The target is a RelE/ParE family toxin from a type II toxin-antitoxin system of Paraburkholderia.

Target sequence: MNAKVIVANKAMADLGAIWKGVTKYHDDASAYRTINALLDEAERLGQETTQRLGEQVDGFDGPPAREIYRWVCLAGRYELHYEVLPAYAMQPATVAILRASHARKDR

Starting minibinder sequence: MEPEEAAEEIAPIIEEIIKSGKKISDDDAIRLASAGFDLLKALLKAIENNGDPKKLKKALDTIFDIYEKNA

This is the structural model for those sequences.
């Protein structure tokens, strides 16, 4: 059973910033490819609801504690932060994309 | 309908949905947010099928601007 995937308002704004930056630094075609690839990664996160790709982000506060994950993708250039809202009643789980950004430098 | 015309017609509706989601339950807000995501996917699919990024760039700019104003 696949989770529904949504992109939170802040993540949509993040994608807009990525879109504008790639357009300015490269070209429109590169920007389209980048946004499409990020959305493909988002859909992938929802395809297997028991799988948690990436690493859980430390420092969650407040009850209930949130399980936020960081998925580095697109050859290490970008990262998605997401959470999985569990299924309840008649509703399936939801993968909410919370943020999208350039990945921090890794070795 | 051309995708950029669709985006301009839908943009005020998306903005109202985003504002309404801030006032309702988290579950209802999730449903409303997914409508904007579905529109974004449709616009990007239209680019993939048509191969004319200039027409659809304005539509994408419009949609992203709405979210940036209200995020």
């Amino acid at each position: 059973m696949n989770a529904k995937v949504i992109v939170a308002n802040k993540a949509m704004a993040d994608l807009g910033a990525i879109w504008k930056g790639v357009t300015k630094y490269h070209d429109d075609a590169s920007a389209y490819r980048t946004i499409n690839a990020l959305l493909d990664e988002a859909e992938r996160l929802g395809q297997e609801t028991t799988q948690r790709l990436g690493e859980q982000v430390d420092g969650f506060d407040g009850p209930p504690a949130r399980e936020i994950y960081r998925w580095v993708c697109l050859a290490g250039r970008y990262e998605l932060h997401y959470e999985v809202l569990p299924a309840y009643a008649m509703q399936p789980a939801t993968v909410a994309i919370l943020r999208a950004s350039h990945a921090r430098k890794d070795r | 309908m051309e995708p950029e015309e669709a985006a301009e017609e839908i943009a005020p509706i998306i903005e109202e949905i985003i504002k309404s989601g801030k006032k309702i339950s988290d579950d209802d807000a999730i449903r409303l947010a997914s409508a904007g995501f579905d529109l974004l996917k449709a616009l990007l699919k239209a680019i993939e099928n048509n191969g004319d990024p200039k027409k659809l760039k304005k539509a994408l700019d419009t949609i992203f601007d709405i979210y940036e104003k209200n995020a």

All structures and outcomes here are computed predictions, and none has been tested in the lab.

The first mutant changes the binder's Leu40 to Lys, in helix 2, where the leucine rests against the target's Met12 and Leu39. Predicted affinity is lower, so the starting design remains the template, the best design so far. The lysine keeps Leu39 and forms salt bridges with the target's Asp40 and Glu43, but it leaves Met12, and the binder's Lys41 loses its own bridge to Glu43. The new charge pairs probably cannot repay the lost nonpolar packing.

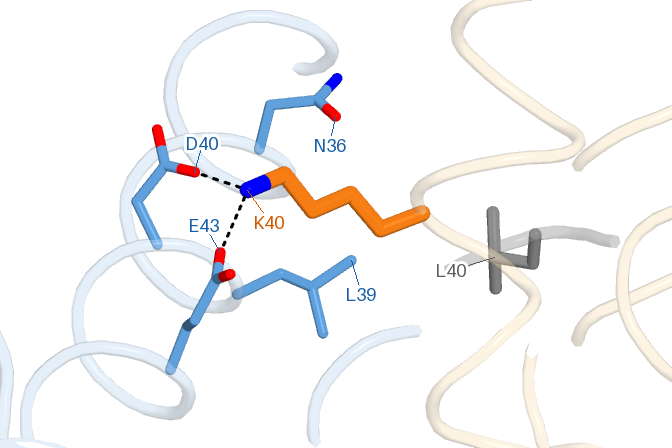
Leu40 to Lys near the target's Asn36, Leu39, Asp40 and Glu43, with the old binder overlaid on the new pose (old side chain gray, new orange, target residues blue). These views use one predicted model apiece and draw its polar contacts as dashes; the text follows the consensus of the predictions, so the two can differ.

Another replacement at the same spot, Leu40 to Ile, puts a branch closer to the backbone. Computed binding hardly moves, and the template stays. Isoleucine holds on to the target's Met12 while letting go of Leu39, which suggests that nonpolar character matters more here than exact shape.

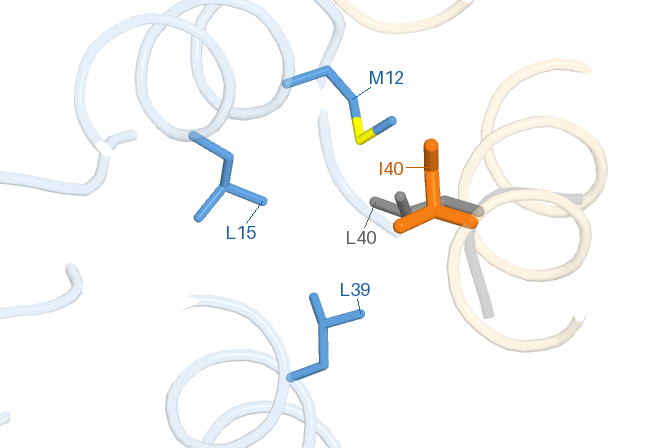
Leu40 to Ile, with the target's Met12, Leu15 and Leu39.

In helix 3, the binder's Tyr67 lies against the target's Asn9 and Met12. Changing Tyr67 to Glu is predicted to weaken binding severely, and the replacement is dropped. The mutant has no reliable bound arrangement to inspect. Most likely a short, charged side chain cannot stand in for a broad ring covering a methionine.

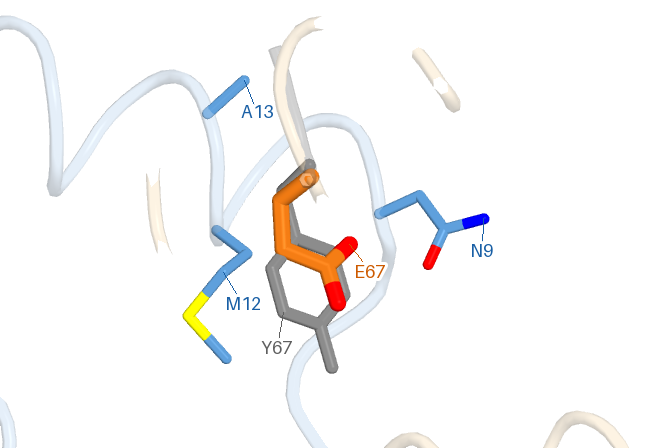
Tyr67 to Glu, with the target's Asn9, Met12 and Ala13.

Next comes Phe37 to Met in the binder's helix 2, where the ring touches Val5 and Val7 on a target strand and Leu39 on a helix. Predicted affinity is about the same, so phenylalanine stays. Methionine retains both valines and trades Leu39 for Ile6 and Glu43. This patch appears to accept a flexible nonpolar chain in place of a ring.

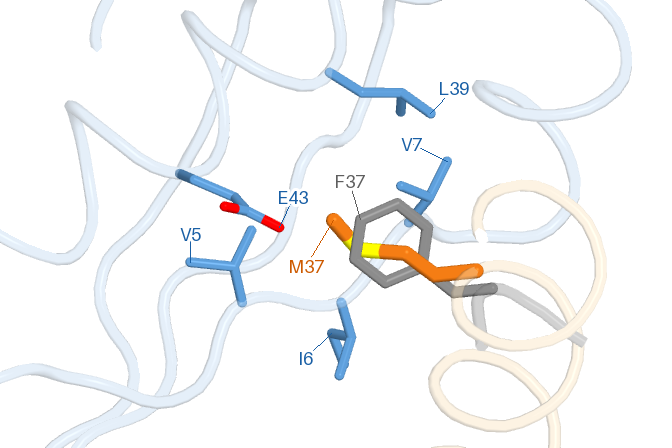
Phe37 to Met, with the target's Val5, Ile6, Val7, Leu39 and Glu43.

The binder's Pro53, in helix 3, makes a backbone hydrogen bond to the target's Tyr32. With Pro53 to Arg, computed binding is essentially level and the template is unchanged. The arginine only grazes Tyr32, so the original hydrogen bond may contribute little.

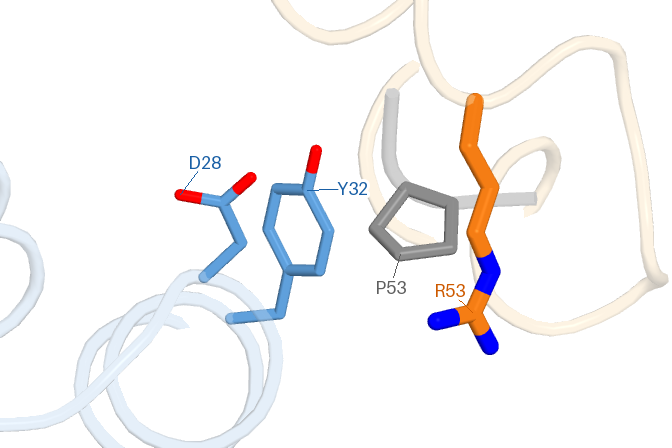
Pro53 to Arg, with the target's Asp28 and Tyr32.

One mutant combines Glu5 to Lys, Glu9 to Arg and Leu40 to Met. The binder's two glutamates sit in helix 1 with no lasting target contact, while Leu40 touches the target's Met12 and Leu39. The combination is predicted to bind better and becomes the template.

Lys5 and Arg9 also stay clear of the target, and Met40 touches only Met12. The binder's Phe37 gains the target's Ile6, but Leu44 and Ile47 lose packing. These contacts do not explain the gain, and no single replacement can be credited.

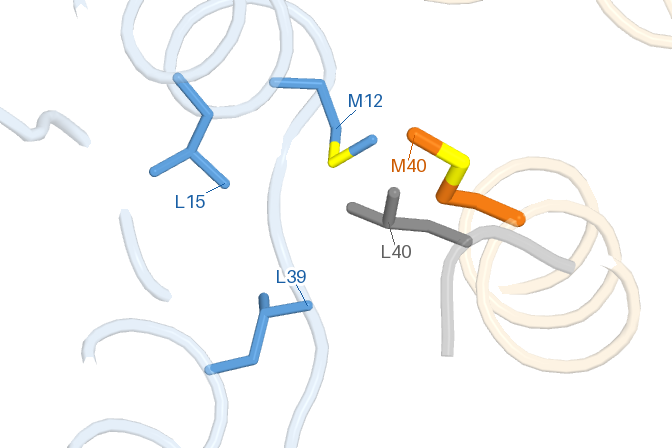
Leu40 to Met, with the target's Met12, Leu15 and Leu39.

Gly36, in the binder's helix 2, has no steady contact with the target. Gly36 to Val is predicted to boost binding, and it is carried forward. The valine just brushes the target's Met12. Elsewhere, the binder's Ala33 gains Ile6 and its Asp27 hydrogen-bonds to Tyr88, while a few other contacts fade. Replacing a flexible glycine may steady the helix or fill a small gap.

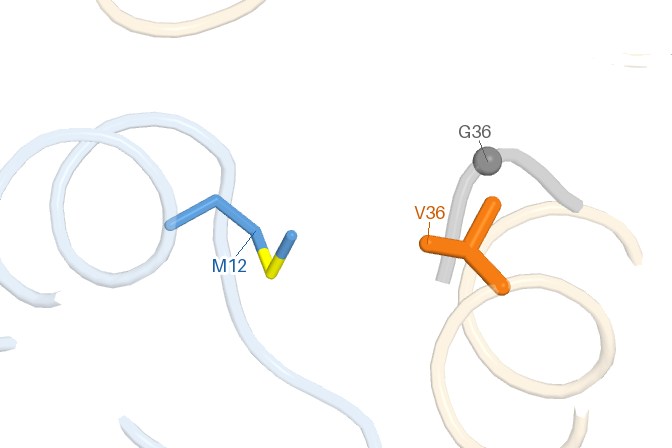
Gly36 to Val, with the target's Met12.

Farther along that helix, Ala46 to Val alters another binder residue that is out of contact. Computed binding goes down, so alanine is retained. The valine does not reach the target either, and the binder's Pro53 and Lys57 actually gain backbone hydrogen bonds to the target's Tyr32. The cost may lie within the binder, since valine suits a helix less well than alanine does.

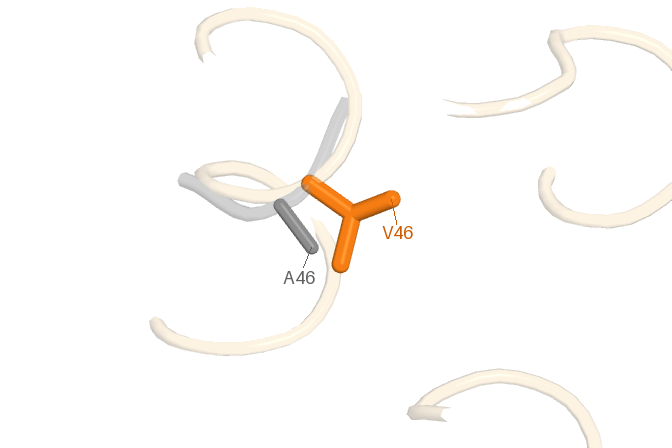
Ala46 to Val, with no target residue near enough to draw.

In the binder's helix 3, Leu60 leans on the target's Trp19. The replacement Leu60 to Ile is predicted to strengthen binding and joins the template. Isoleucine touches the same tryptophan. It may fit the ring more snugly, though the contacts alone show no reason for the difference.

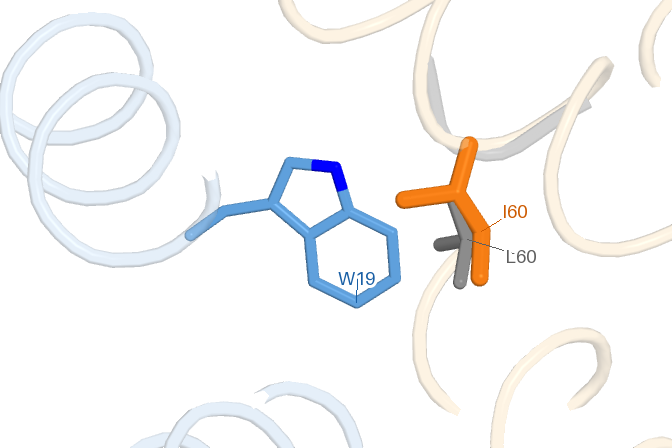
Leu60 to Ile, with the target's Trp19.

The next mutant carries Ile30 to Trp, Ala33 to Val and Ala71 to Ser. In the template, Ile30 touches the target's Lys4 and Ile6, Ala33 touches Ile6, and Ala71, at the binder's tail, touches Asn9. Predicted affinity is much lower, and the set is discarded.

Trp30 and Val33 both meet Ile6, but position 30 loses Lys4, Ser71 only skims the target, and the binder's Asp27 no longer bonds to Tyr88. Extra bulk against the strand is a plausible cause, though the replacements cannot be separated.

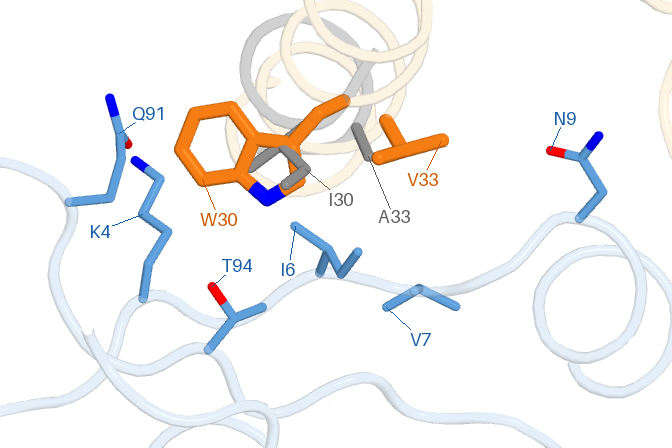
Ile30 to Trp and Ala33 to Val, with the target's Lys4, Ile6, Val7, Asn9, Gln91 and Thr94.

Ala6 to Leu enlarges a residue in the binder's helix 1 that has no regular target contact. Computed binding barely changes, and alanine stays. The leucine likewise sits away from the target. The bond from the binder's Asp27 to the target's Tyr88 disappears here too, so it is probably dispensable.

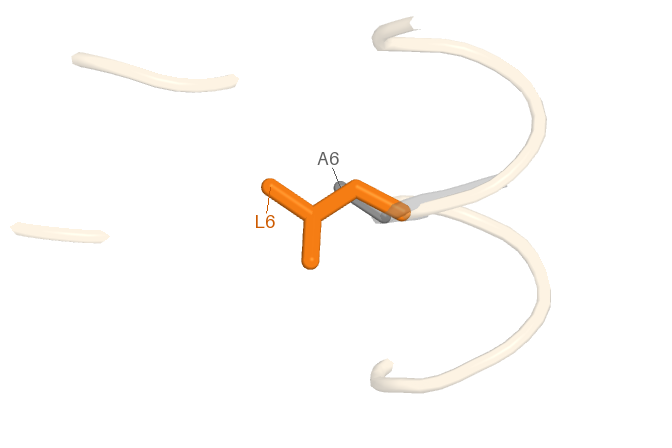
Ala6 to Leu, with no target residue in drawing range.

Ala33 to Val is now paired with Lys41 to Asn. The binder's Ala33 sits against the target's Ile6, while Lys41 lies along Leu39 and forms a salt bridge with Glu43. The pair is predicted to diminish binding sharply and is not kept. No dependable complex emerges. Asparagine is too short and lacks the charge to reproduce that bridge, but Val33, present in the earlier triple mutant too, is also a suspect.

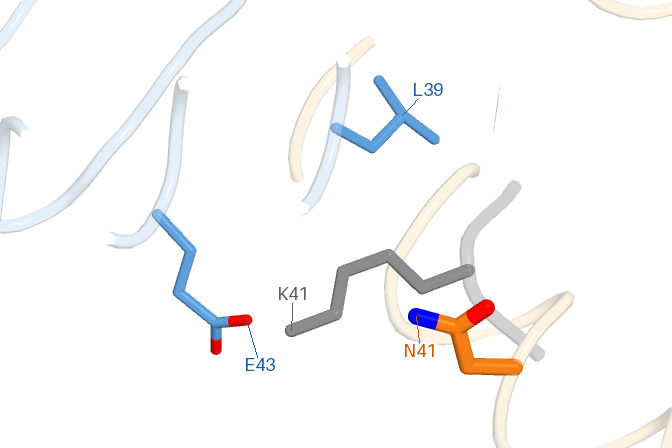
Lys41 to Asn, overlaid on the template's pose, with the target's Leu39 and Glu43.

Pro12 to Lys, Ile30 to Gln and Ile47 to Lys arrive together. The binder's Pro12 is off the interface, Ile30 touches the target's Lys4 and Ile6, and Ile47 touches Tyr32. This mutant is predicted to bind worse, leaving the template as it is.

Lys12 makes no steady contact, Gln30 keeps only Ile6, and Lys47 still meets Tyr32. Putting polar groups at two nonpolar contacts could account for the loss, despite new backbone hydrogen bonds nearby, but neither replacement is tested alone.

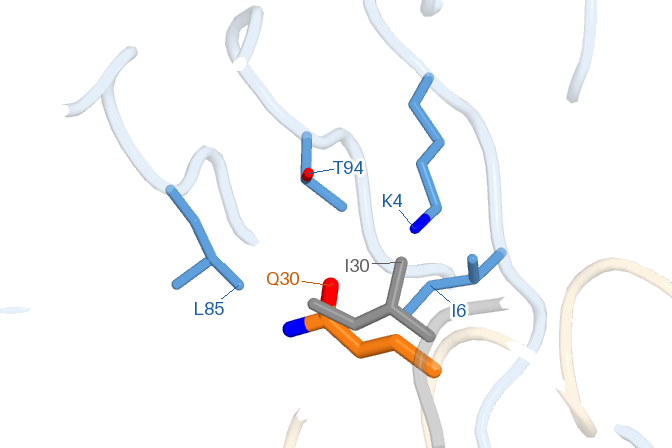
Ile30 to Gln, with the target's Lys4, Ile6, Leu85 and Thr94.

Another mutant brings Arg31 to Ile, Met40 to Ile and Ile60 to Tyr. The binder's Arg31 has no lasting target contact, Met40 touches the target's Met12, and Ile60 touches Trp19. Computed binding goes down steeply, and all three are set aside. The placement of this mutant is too uncertain to read contacts from. Isoleucine was tolerated at position 40 in the starting design, so suspicion leans toward tyrosine crowding Trp19, though Ile31 cannot be excluded.

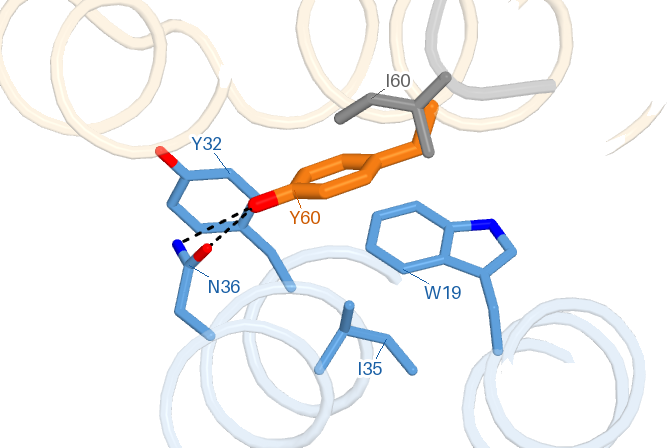
Ile60 to Tyr, with the target's Trp19, Tyr32, Ile35 and Asn36.

At the binder's tail, where alanine touches the target's Asn9, the replacement is Ala71 to Lys. Predicted affinity stays about level, and the template holds. Lysine meets the target's Ala13 instead, perhaps an even trade at the edge of the interface.

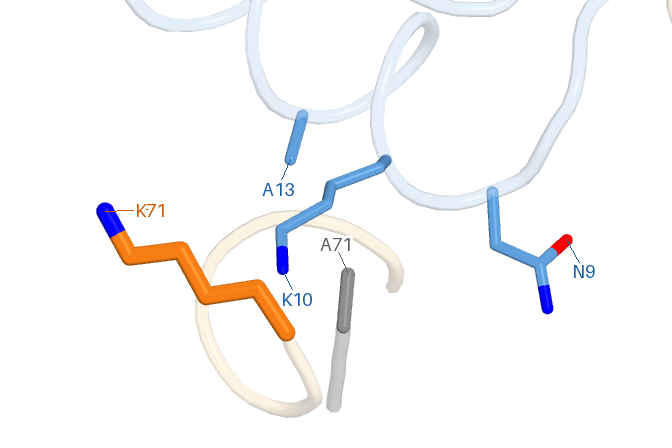
Ala71 to Lys, with the target's Asn9, Lys10 and Ala13.

Phe37 to Leu is combined with Glu68 to Met. In the template, the binder's Phe37 touches the target's Val5, Val7, Leu39, Ala42 and Glu43. Glu68, in helix 3, lies over Ala13 and Gly16 and forms a salt bridge with Lys20. Predicted affinity is higher, and both replacements are kept.

Leu37 retains Val5, Val7 and Leu39. Met68 covers Ala13, Gly16, Ala17 and Lys20, while the binder's Asp61 picks up a salt bridge to Lys20. Methionine may suit this flat, largely nonpolar stretch of helix, but either replacement could be responsible.

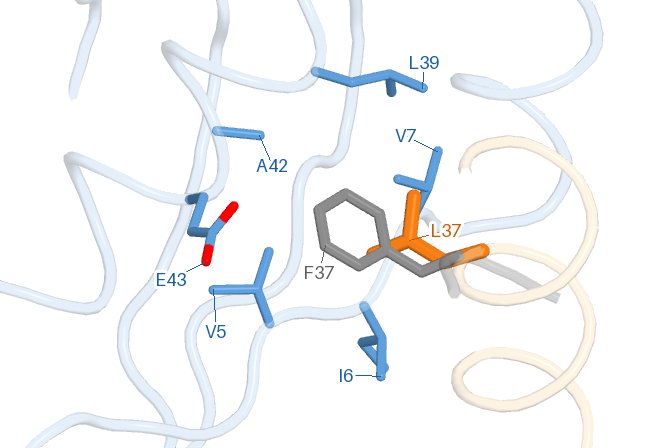
Phe37 to Leu, with the target's Val5, Ile6, Val7, Leu39, Ala42 and Glu43.

That mutant is the best design overall, predicted to bind far better than the start and with a confidently modelled interface. It carries Lys5, Arg9, Val36, Leu37, Met40, Ile60 and Met68.

Final sequence: MEPEKAAERIAPIIEEIIKSGKKISDDDAIRLASAVLDLMKALLKAIENNGDPKKLKKAIDTIFDIYMKNA

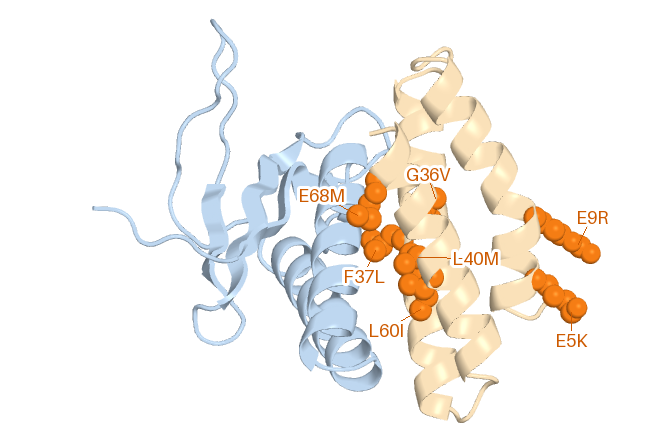
The whole final complex, with the target pale blue, the binder pale orange and the side chains that differ from the start as orange spheres.

Against this target, the predictions favor two helices presenting mostly nonpolar side chains. On binder helix 2, they favor Ile30 and a small Ala33 against the target's Ile6, a nonpolar residue at 37 over Val5, Val7 and Leu39, and Leu44 and Ile47 by Tyr32. Valine is preferred to glycine at 36 and a nonpolar residue to lysine at 40, although neither position makes a steady contact in the final model.

On helix 3, the favored arrangement has Ile60 and Phe64 against the target's Trp19, the Tyr67 ring over Asn9 and Met12, and Met68 across Ala13 to Lys20. Charges sit at the margins, with the binder's Lys41 paired to Glu43 and its Asp61 and Asp65 to Lys20.

The predictions argue against glutamate at 67, lysine at 40 and valine at 46. Less certainly, since these changes came in groups, they also discourage added bulk at 30, 33 or 60, polar residues at 30 or 47, and giving up Lys41.